This review covers a nanobody built against the type IV secretion protein Rhs from Xanthomonadaceae; the chain used here may be one domain of that protein.

Target sequence: MLATHAAMAGQTRCSSDGYGRTDCRNSDGTTTRARSDGYGNTTYRRSDGTSTRASADGYGNTYLRHSDGSVTRGRSDGYGNTTYRHSDGTTTRATTDAYGNTTYRHSDGSTRRCHTDAYGNTSCR

Starting nanobody: QVQLQESGGGLVQAGGSLRLSCAASGTIFGLYLMGWYRQAPGKERELVAGIYSGGGTVYADSVKGRFTISRDNAKNTVYLQMNSLKPEDTAVYYCAVLFQLGSGDVVPLRYWGQGTQVTVSS

This is the structural model for those sequences.
Amino acid sequence: MLATHAAMAGQTRCSSDGYGRTDCRNSDGTTTRARSDGYGNTTYRRSDGTSTRASADGYGNTYLRHSDGSVTRGRSDGYGNTTYRHSDGTTTRATTDAYGNTTYRHSDGSTRRCHTDAYGNTSCR
Amino acid sequence: QVQLQESGGGLVQAGGSLRLSCAASGTIFGLYLMGWYRQAPGKERELVAGIYSGGGTVYADSVKGRFTISRDNAKNTVYLQMNSLKPEDTAVYYCAVLFQLGSGDVVPLRYWGQGTQVTVSS
């Protein structure tokens, strides 16, 4: 259940060096470190030892390989909608409004709403 | 690789206007926000104006009514129109982009431009 812990975190404060390195601390004390090569590839490493490698192809497709062996495929439509299909058959739909408020709707009916401000601080409920 | 190219800075008299532009190039994924930030000597870098990918804008209180941010989506270019400039607006202005992959981590990735100097003389 790879996405459960990170997706349900309340508040997240992040610090970025502007060169593809971002370190975040979640309100529950867990951390995530992101490292991007600037070519669409990003590795996320979490304080519980899990990780995710993400690749984006510039055509709206994103591929995530998680450390438990599962994968997620994402497709964006250019109108603020992205559908994620997980290798266990579940899905997540992300819809972002004009002001950066994103609602994640999971195929089990659960939702999570997040917003990131211009300083990189994220609030999710 | 994501690259940001700023232009439009320079020297201007108080009360004058400048327009900054910033073009983002490279692999585009999860673009979330583009913005302008500024840093004066001895001060922290602060937000000036930002525009979310969906078009919503935010401004620092000190520039509201004088500065306008806009975007050309076809070119991945953001502009900052700066009117009624004051000596207090003197700073290096940095373009930045935030990318966000919806992987559940909600970890924004930020890239900075090299900066462009704006100097407002009295």
């Amino acid at each position: 259940m790879l996405a459960t812990h990170a997706a349900m975190a309340g508040q997240t404060r992040c610090s970025s060096d502007g060169y593809g390195r971002t370190d975040c601390r979640n309100s529950d004390g867990t951390t995530t470190r992101a490292r991007s090569d600037g070519y669409g590839n990003t590795t996320y490493r979490r304080s519980d030892g899990t990780s995710t490698r993400a690749s984006a192809d510039g055509y709206g497709n994103t591929y995530l390989r998680h450390s438990d062996g599962s994968v997620t495929r994402g497709r964006s439509d250019g109108y603020g909608n992205t559908t994620y299909r997980h290798s266990d058959g579940t899905t997540t739909r992300a819809t972002t409004d004009a002001y950066g408020n994103t609602t994640y709707r999971h195929s089990d009916g659960s939702t999570r709403r997040c917003h990131t401000d211009a300083y990189g601080n994220t609030s999710c409920r | 690789q994501v690259q940001l190219q700023e232009s439009g800075g320079g020297l201007v008299q108080a009360g004058g206007s400048l327009r900054l532009s910033c073009a983002a190039s490279g692999t585009i994924f999860g673009l979330y926000l583009m913005g302008w930030y500024r840093q004066a000597p001895g001060k922290e870098r602060e937000l000036v104006a930002g525009i979310y990918s969906g078009g919503g804008t935010v401004y620092a209180d000190s520039v509201k009514g004088r500065f306008t941010i806009s975007r050309d989506n076809a070119k991945n270019t953001v502009y900052l129109q700066m009117n009624s400039l004051k000596p207090e607006d003197t700073a290096v202005y940095y373009c930045a982009v935030l990318f966000q992959l919806g992987s559940g981590d909600v970890v924004p990735l930020r890239y900075w431009g090299q900066g462009t100097q704006v100097t407002v003389s009295s």

Numbering runs sequentially along each chain, so nanobody positions here do not follow an antibody scheme. The target's repetitive sequence presents strands joined by loops rich in glycine and tyrosine. In the starting pose, the nanobody's CDR3 lies across the strands: V107 packs on target T22, C24, T32 and Y44, while D105 forms a salt bridge with target R46. Y111 reaches target Y19, G20 and S36. CDR2 meets the loops, with Y52 against target Y99 and G100, and CDR1 places Y32 by target G100 and T116. Framework residues Q1, Y37 and L47 add contacts at the edges.

Nobody has measured binding here: the structures and the effects of every mutation are computed by a structure prediction model.

## Trial 1: G102→P and R110→I

Both mutations are in the nanobody's CDR3. Together they are predicted to impair binding severely, so the starting design remains the running best. G102 has only slight contact with target Y84 and Y104; P102 packs on target Y44 and L64 instead. R110 uses its side chain to hydrogen-bond to the backbone of target A118 and Y119, whereas I110 packs on target S16. The hydrogen bond from Q100 to target T116 also disappears. Proline is far more rigid than glycine and may disturb the loop, but the pair does not show how much each mutation contributes.

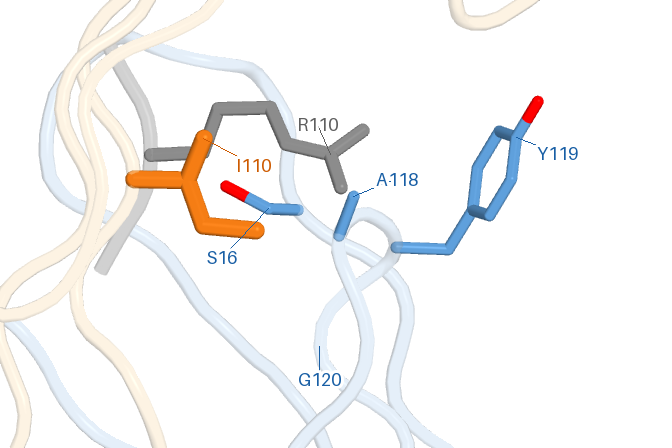
R110→I in close-up, with the old side chain gray, the new one orange and target residues S16, A118, Y119 and G120 blue. In every panel, a dashed line is a polar contact in that particular model; only those that persist from model to model count as bonds in the text.

## Trial 2: L33→W and G56→M

L33 is in CDR1 and G56 in CDR2. This variant is predicted to impair binding by a wide margin, and the running best is unchanged. L33 packs on target A118, while G56 shares a backbone-to-backbone hydrogen bond with target A98. The model finds no placement it trusts for the variant, so its new contacts cannot be read. Both replacements are much larger, and crowding is a plausible reason, though the pair does not show which one matters.

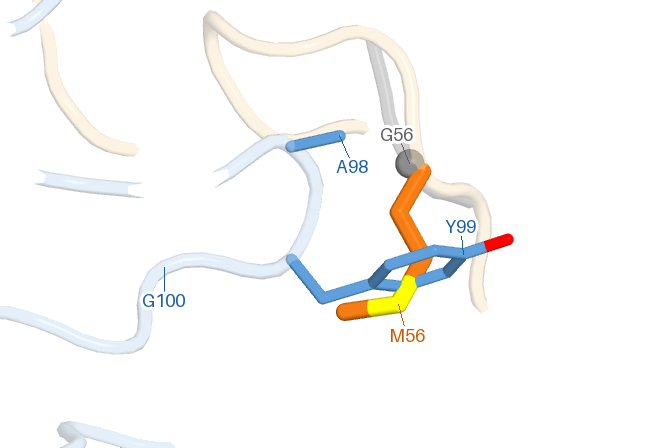
G56→M in close-up, with the variant laid onto the earlier pose near target A98, Y99 and G100.

## Trial 3: Y52→E and G102→K

One mutation changes CDR2, the other CDR3. The predicted effect is a large loss of binding, and the running best stays in place. Y52 packs on target Y99 and G100, hydrogen-bonds to target H115 and also reaches the backbone of target T116. Glutamate has no aromatic ring to offer those loops, a likely weakness. G102 gains a long, charged side chain at the same time, so the blame cannot be divided. The variant's pose is too uncertain to supply replacement contacts.

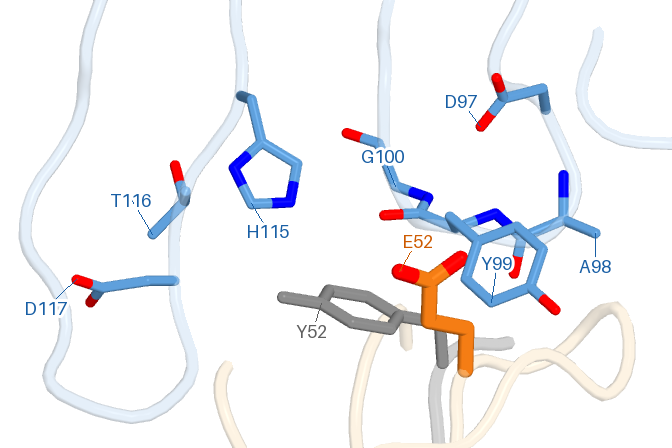
Y52→E in close-up, with the variant laid onto the earlier pose near target Y99, G100, H115 and T116.

## Trial 4: D105→R and P108→S

These two CDR3 mutations are predicted to improve binding clearly, and both are carried forward. D105 packs on target Y44 and pairs with target R46. R105 instead forms a salt bridge with target D28, hydrogen-bonds to target T30 and packs on target M8 and N26. The reversed charge thus finds an oppositely charged partner, which may help explain the gain. P108 packs on target C14, T116 and G120; S108 makes only light contact in that area and loses the backbone hydrogen bond to target T22. Its separate effect is unknown.

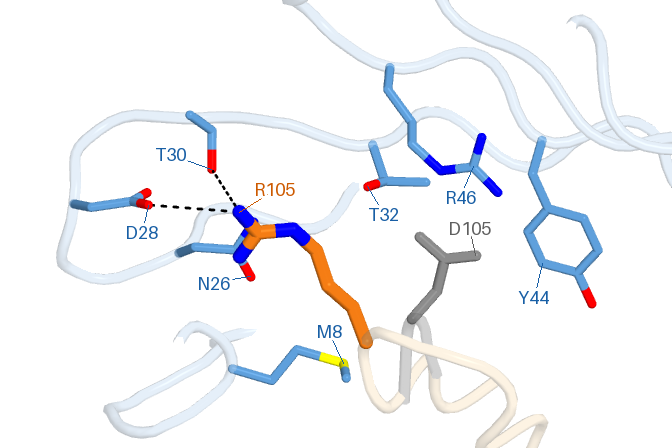
D105→R in close-up, with target M8, N26, D28, T30, Y44 and R46 among the residues drawn.

## Trial 5: Y52→I and G54→D

Both mutations are in CDR2. Binding is predicted to be impaired strongly, leaving the running best as it was. Y52 still packs on target Y99 and G100 and hydrogen-bonds to target H115 and the T116 backbone. Isoleucine is nonpolar and has neither the ring nor the hydroxyl, so it cannot reproduce that mixed role. G54 lies lightly against target Y79, D97 and A98; aspartate would bring negative charge near target D97. Either change could hurt, and the variant has no reliable pose to settle the matter.

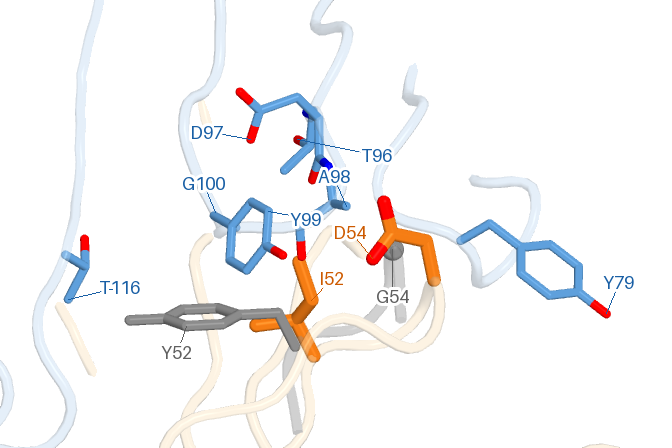
Y52→I and G54→D in close-up, with the variant laid onto the earlier pose near target Y79, D97, A98, Y99 and G100.

## Trial 6: I28→E and R110→S

I28 belongs to CDR1 and R110 to CDR3. The pair is predicted to impair binding greatly and is not kept. I28 sits lightly beside target G58 and G60. R110 packs on target Y119, its side chain hydrogen-bonds to the backbone of target A118 and Y119, and its own backbone bonds to target S16. Serine is too short to match arginine's reach, while glutamate puts charge where a nonpolar side chain sat. These are possible causes, not separate findings, because the predicted placement is unreliable.

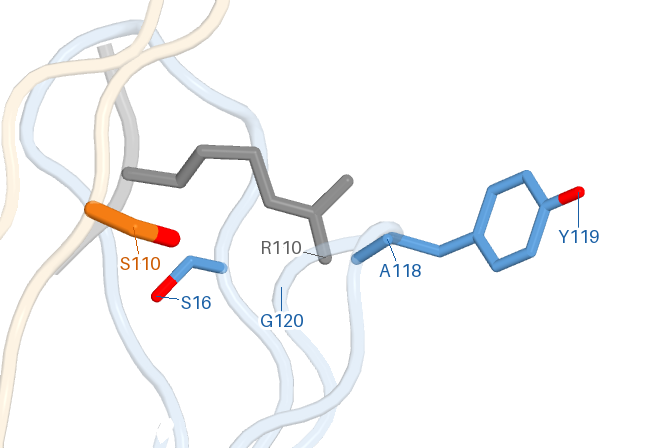
R110→S in close-up, with target S16, A118, Y119 and G120.

## Trial 7: Q100→S and V106→E

Both positions are in CDR3. The variant is predicted to impair binding by a large amount, so the running best holds. Q100 loses its hydrogen bond to target T116, and S100 finds no lasting contact in exchange. V106 packs on target Y104 and T122; E106 has only loose contact around target T12, C14, C24, T32 and T122. Placing a charge where valine packed is a likely cost. The whole nanobody also shifts, and T27 loses its packing on target A56 and D57.

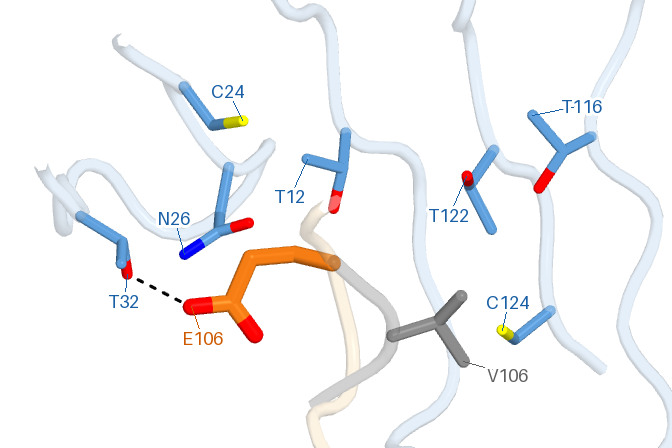
V106→E in close-up, with target T12, C24, N26, T32, T116, T122 and C124.

## Trial 8: R105→K and Y111→I

These are again CDR3 mutations, one at the arginine introduced earlier. Together they are predicted to impair binding heavily; R105 and Y111 are retained. R105 pairs with target D28 and hydrogen-bonds to target T30. K105 keeps the positive charge but lies near target R46, an unfavorable like-charge pairing. Y111 packs on target G20 and hydrogen-bonds to target S36, while I111 holds no steady contact. The pose moves too, so the damage cannot be assigned to one mutation.

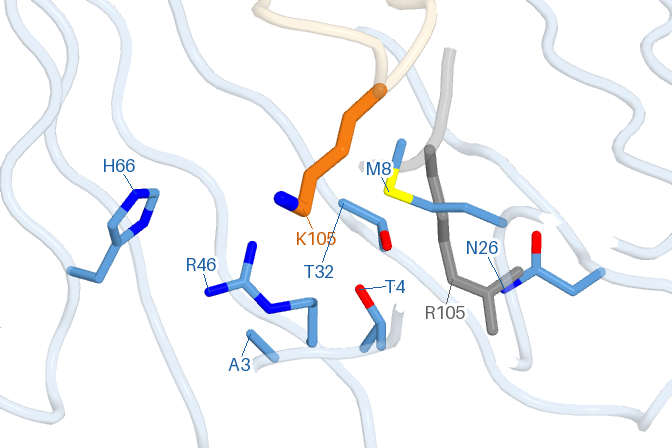
R105→K in close-up, with target M8, N26, T32, R46 and H66 among the residues drawn.

## Trial 9: G56→S and L98→M

The mutations are in CDR2 and CDR3 respectively. Binding is predicted to suffer a large loss, and the running best does not change. G56 gives up its backbone-to-backbone hydrogen bond with target A98, and S56 packs on target Y99 instead. L98 has slight contact with target T116 and D117; M98 packs more fully on target T116, A118 and G120. The lost hydrogen bond may matter, but the contacts do not fully explain so large a drop.

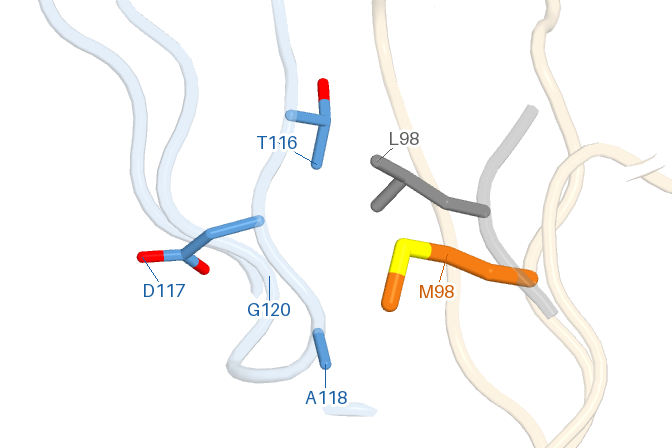
L98→M in close-up, with target T116, D117, A118 and G120.

## Trial 10: Y52→W and S103→Y

This variant changes CDR2 and CDR3. It is predicted to impair binding strongly, and neither mutation is adopted. W52 is aromatic like Y52, but it is larger and lacks the tyrosine hydroxyl beside target H115 and T116. S103 packs on target Y84, and Y103 adds a bulky ring there. Excess size at either site could be responsible. No dependable pose emerges, so the model offers no contacts to separate the two.

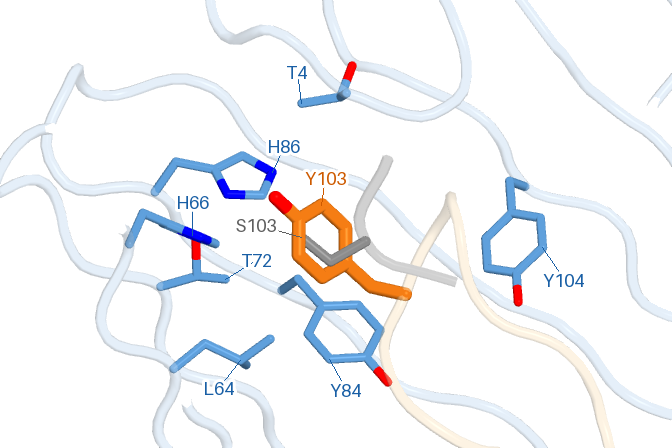
S103→Y in close-up, with target T4, L64, H66, T72, Y84, H86 and Y104.

## Trial 11: T57→L and S103→N

T57 is in CDR2 and S103 in CDR3. Predicted binding is essentially unchanged, so the running best is left alone. T57 lies lightly against target Y99, and L57 lies just as lightly against target A98. S103 packs on target Y84; N103 packs on target L64 and uses its side chain to hydrogen-bond to the backbone of target T4. R105 also gains a hydrogen bond to the backbone of target A9. Trading one modest set of contacts for another may explain the near-even result.

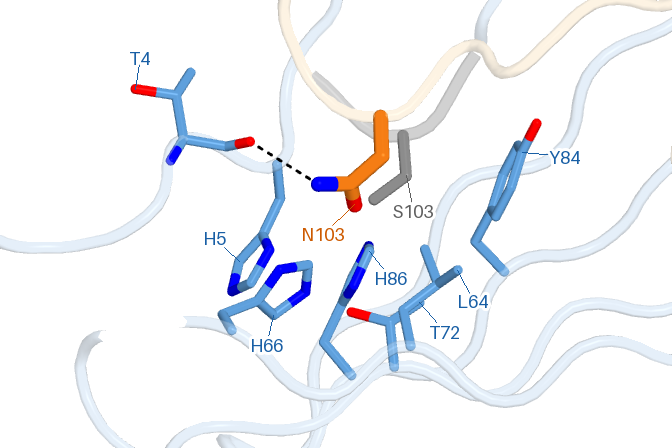
S103→N in close-up, with target T4, H5, L64, H66, T72, Y84 and H86.

## Trial 12: F29→Y and L33→K

Both mutations are in CDR1. They are predicted to impair binding by a wide margin, and the running best remains. F29 packs among target G60, N61, T62, G74, R75, S76, T82 and Y84. Tyrosine keeps the ring but adds a polar hydroxyl, which may fit poorly in such close packing. L33 packs on target A118, where lysine would replace a nonpolar side chain with a charged one. The variant's placement is not trustworthy, and the two effects remain entangled.

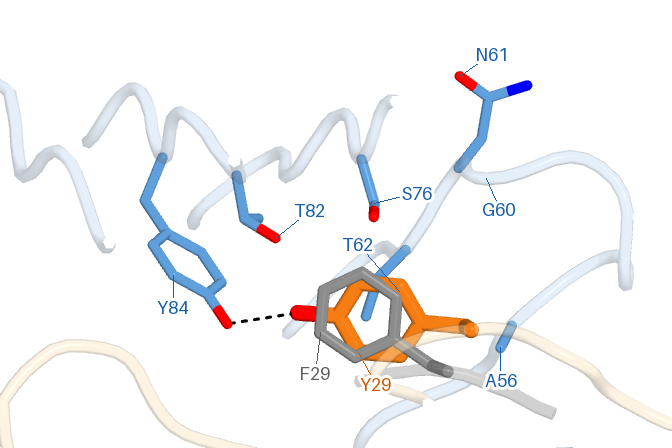
F29→Y in close-up, with target A56, G60, N61, T62, S76, T82 and Y84.

## Trial 13: Y52→F and V107→A

Here CDR2 and CDR3 change together. The predicted result is another severe loss of binding, with no change to the running best. F52 preserves the ring of Y52 but removes the hydroxyl, and with it the side-chain hydrogen bonds to target H115 and the T116 backbone. V107 packs on target Y44, and alanine leaves less nonpolar surface for that contact. Both losses are plausible contributors. The model gives no settled pose from which to rank them.

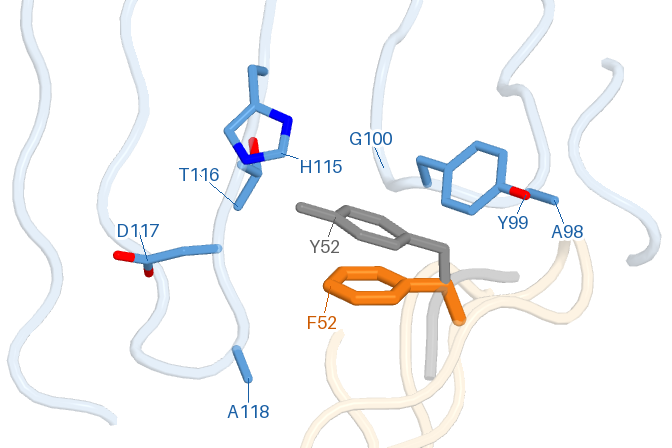
Y52→F in close-up, with target A98, Y99, G100, H115, T116, D117 and A118.

## Trial 14: S108→N and Y111→A

Both mutations are in CDR3. The variant is predicted to impair binding greatly and is set aside. N108 actually gains contact, packing on target G120 and hydrogen-bonding to its backbone. Y111, however, loses its packing on target G20 and its hydrogen bond to target S36; A111 only grazes target G38. The loss of tyrosine's large, polar-tipped side chain may outweigh the gain at N108. The pose also shifts, which clouds that reading.

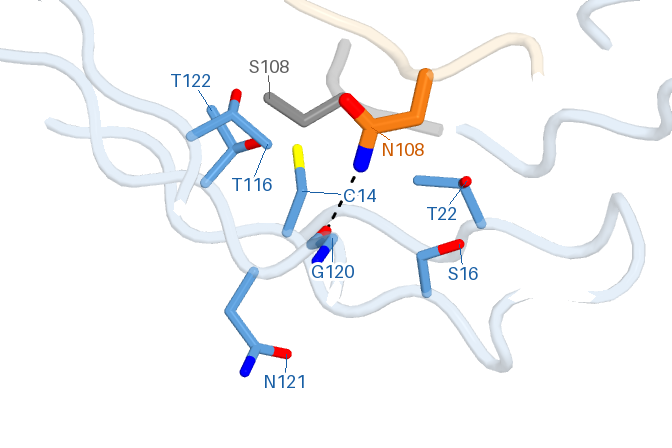
S108→N in close-up, with target C14, S16, T22, T116, G120, N121 and T122.

## Trial 15: S103→V and R110→I

These CDR3 mutations together are predicted to improve binding clearly, and both join the running best. V103 keeps the packing on target Y84 and adds target H5. I110 gives up arginine's side-chain hydrogen bonds to the backbone of target A118 and Y119, but retains its own backbone bond to target S16 and packs on S16 and Y119. Added nonpolar contact may help. R110→I also appears in the first trial, with a different partner and background, so its benefit is not established on its own.

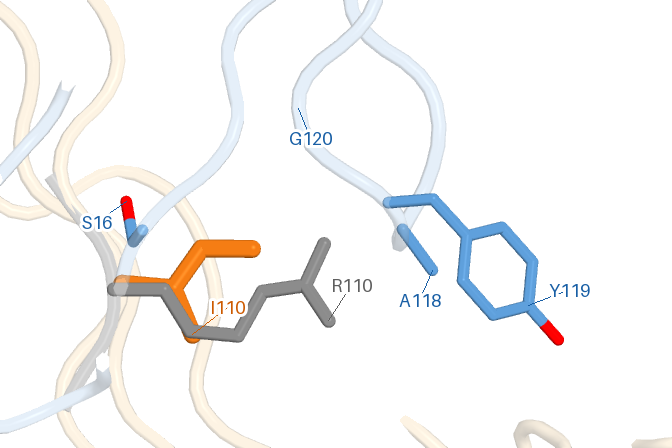
R110→I in close-up, with target S16, A118, Y119 and G120.

## The final design

The last running best is the best design overall. It carries S103→V, D105→R, P108→S and R110→I, and its predicted binding is far better than the starting design's.

Final nanobody: QVQLQESGGGLVQAGGSLRLSCAASGTIFGLYLMGWYRQAPGKERELVAGIYSGGGTVYADSVKGRFTISRDNAKNTVYLQMNSLKPEDTAVYYCAVLFQLGVGRVVSLIYWGQGTQVTVSS

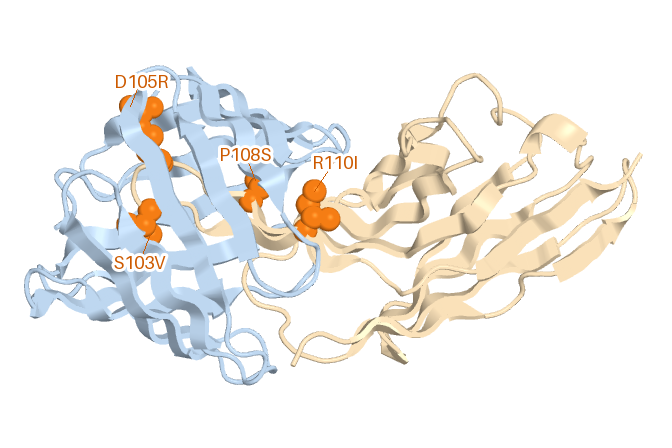
The whole final complex, with the target pale blue, the nanobody pale orange and the side chains that differ from the start shown as orange spheres.

## What this target wants from a binder

The predictions favor a nanobody that spreads CDR3 across the strands while CDR1 and CDR2 hold the neighboring loops. Y52 deserves the most caution: glutamate, isoleucine, tryptophan and phenylalanine all coincide with large losses, although each comes with another mutation. Keep tyrosine there, packed on target Y99 and G100. Y111 likewise merits keeping for its contacts with target Y19, G20 and S36; isoleucine and alanine both fare badly, again in pairs.

At position 105, arginine suits target D28, and its neighbors M8 and N26 add packing. Lysine is a doubtful substitute. Near target Y104, T122 and Y44, nonpolar V106 and V107 are sensible choices; avoid placing acid at 106 or trimming 107 without testing each change alone. Position 103 accepts asparagine without clear gain, while valine belongs to an improved pair beside target H5 and Y84. At 110, isoleucine works in the final setting, but its history advises checking the background.

In CDR1, F29 fits among target T62, G74, R75, T82 and Y84, and L33 meets target A118. Keep both nonpolar as a first choice. G56, G54 and G102 are poor places to add side chains on present evidence, though no trial isolates any of them. The most useful next step is to test the paired mutations singly, especially S103→V, R110→I and P108→S.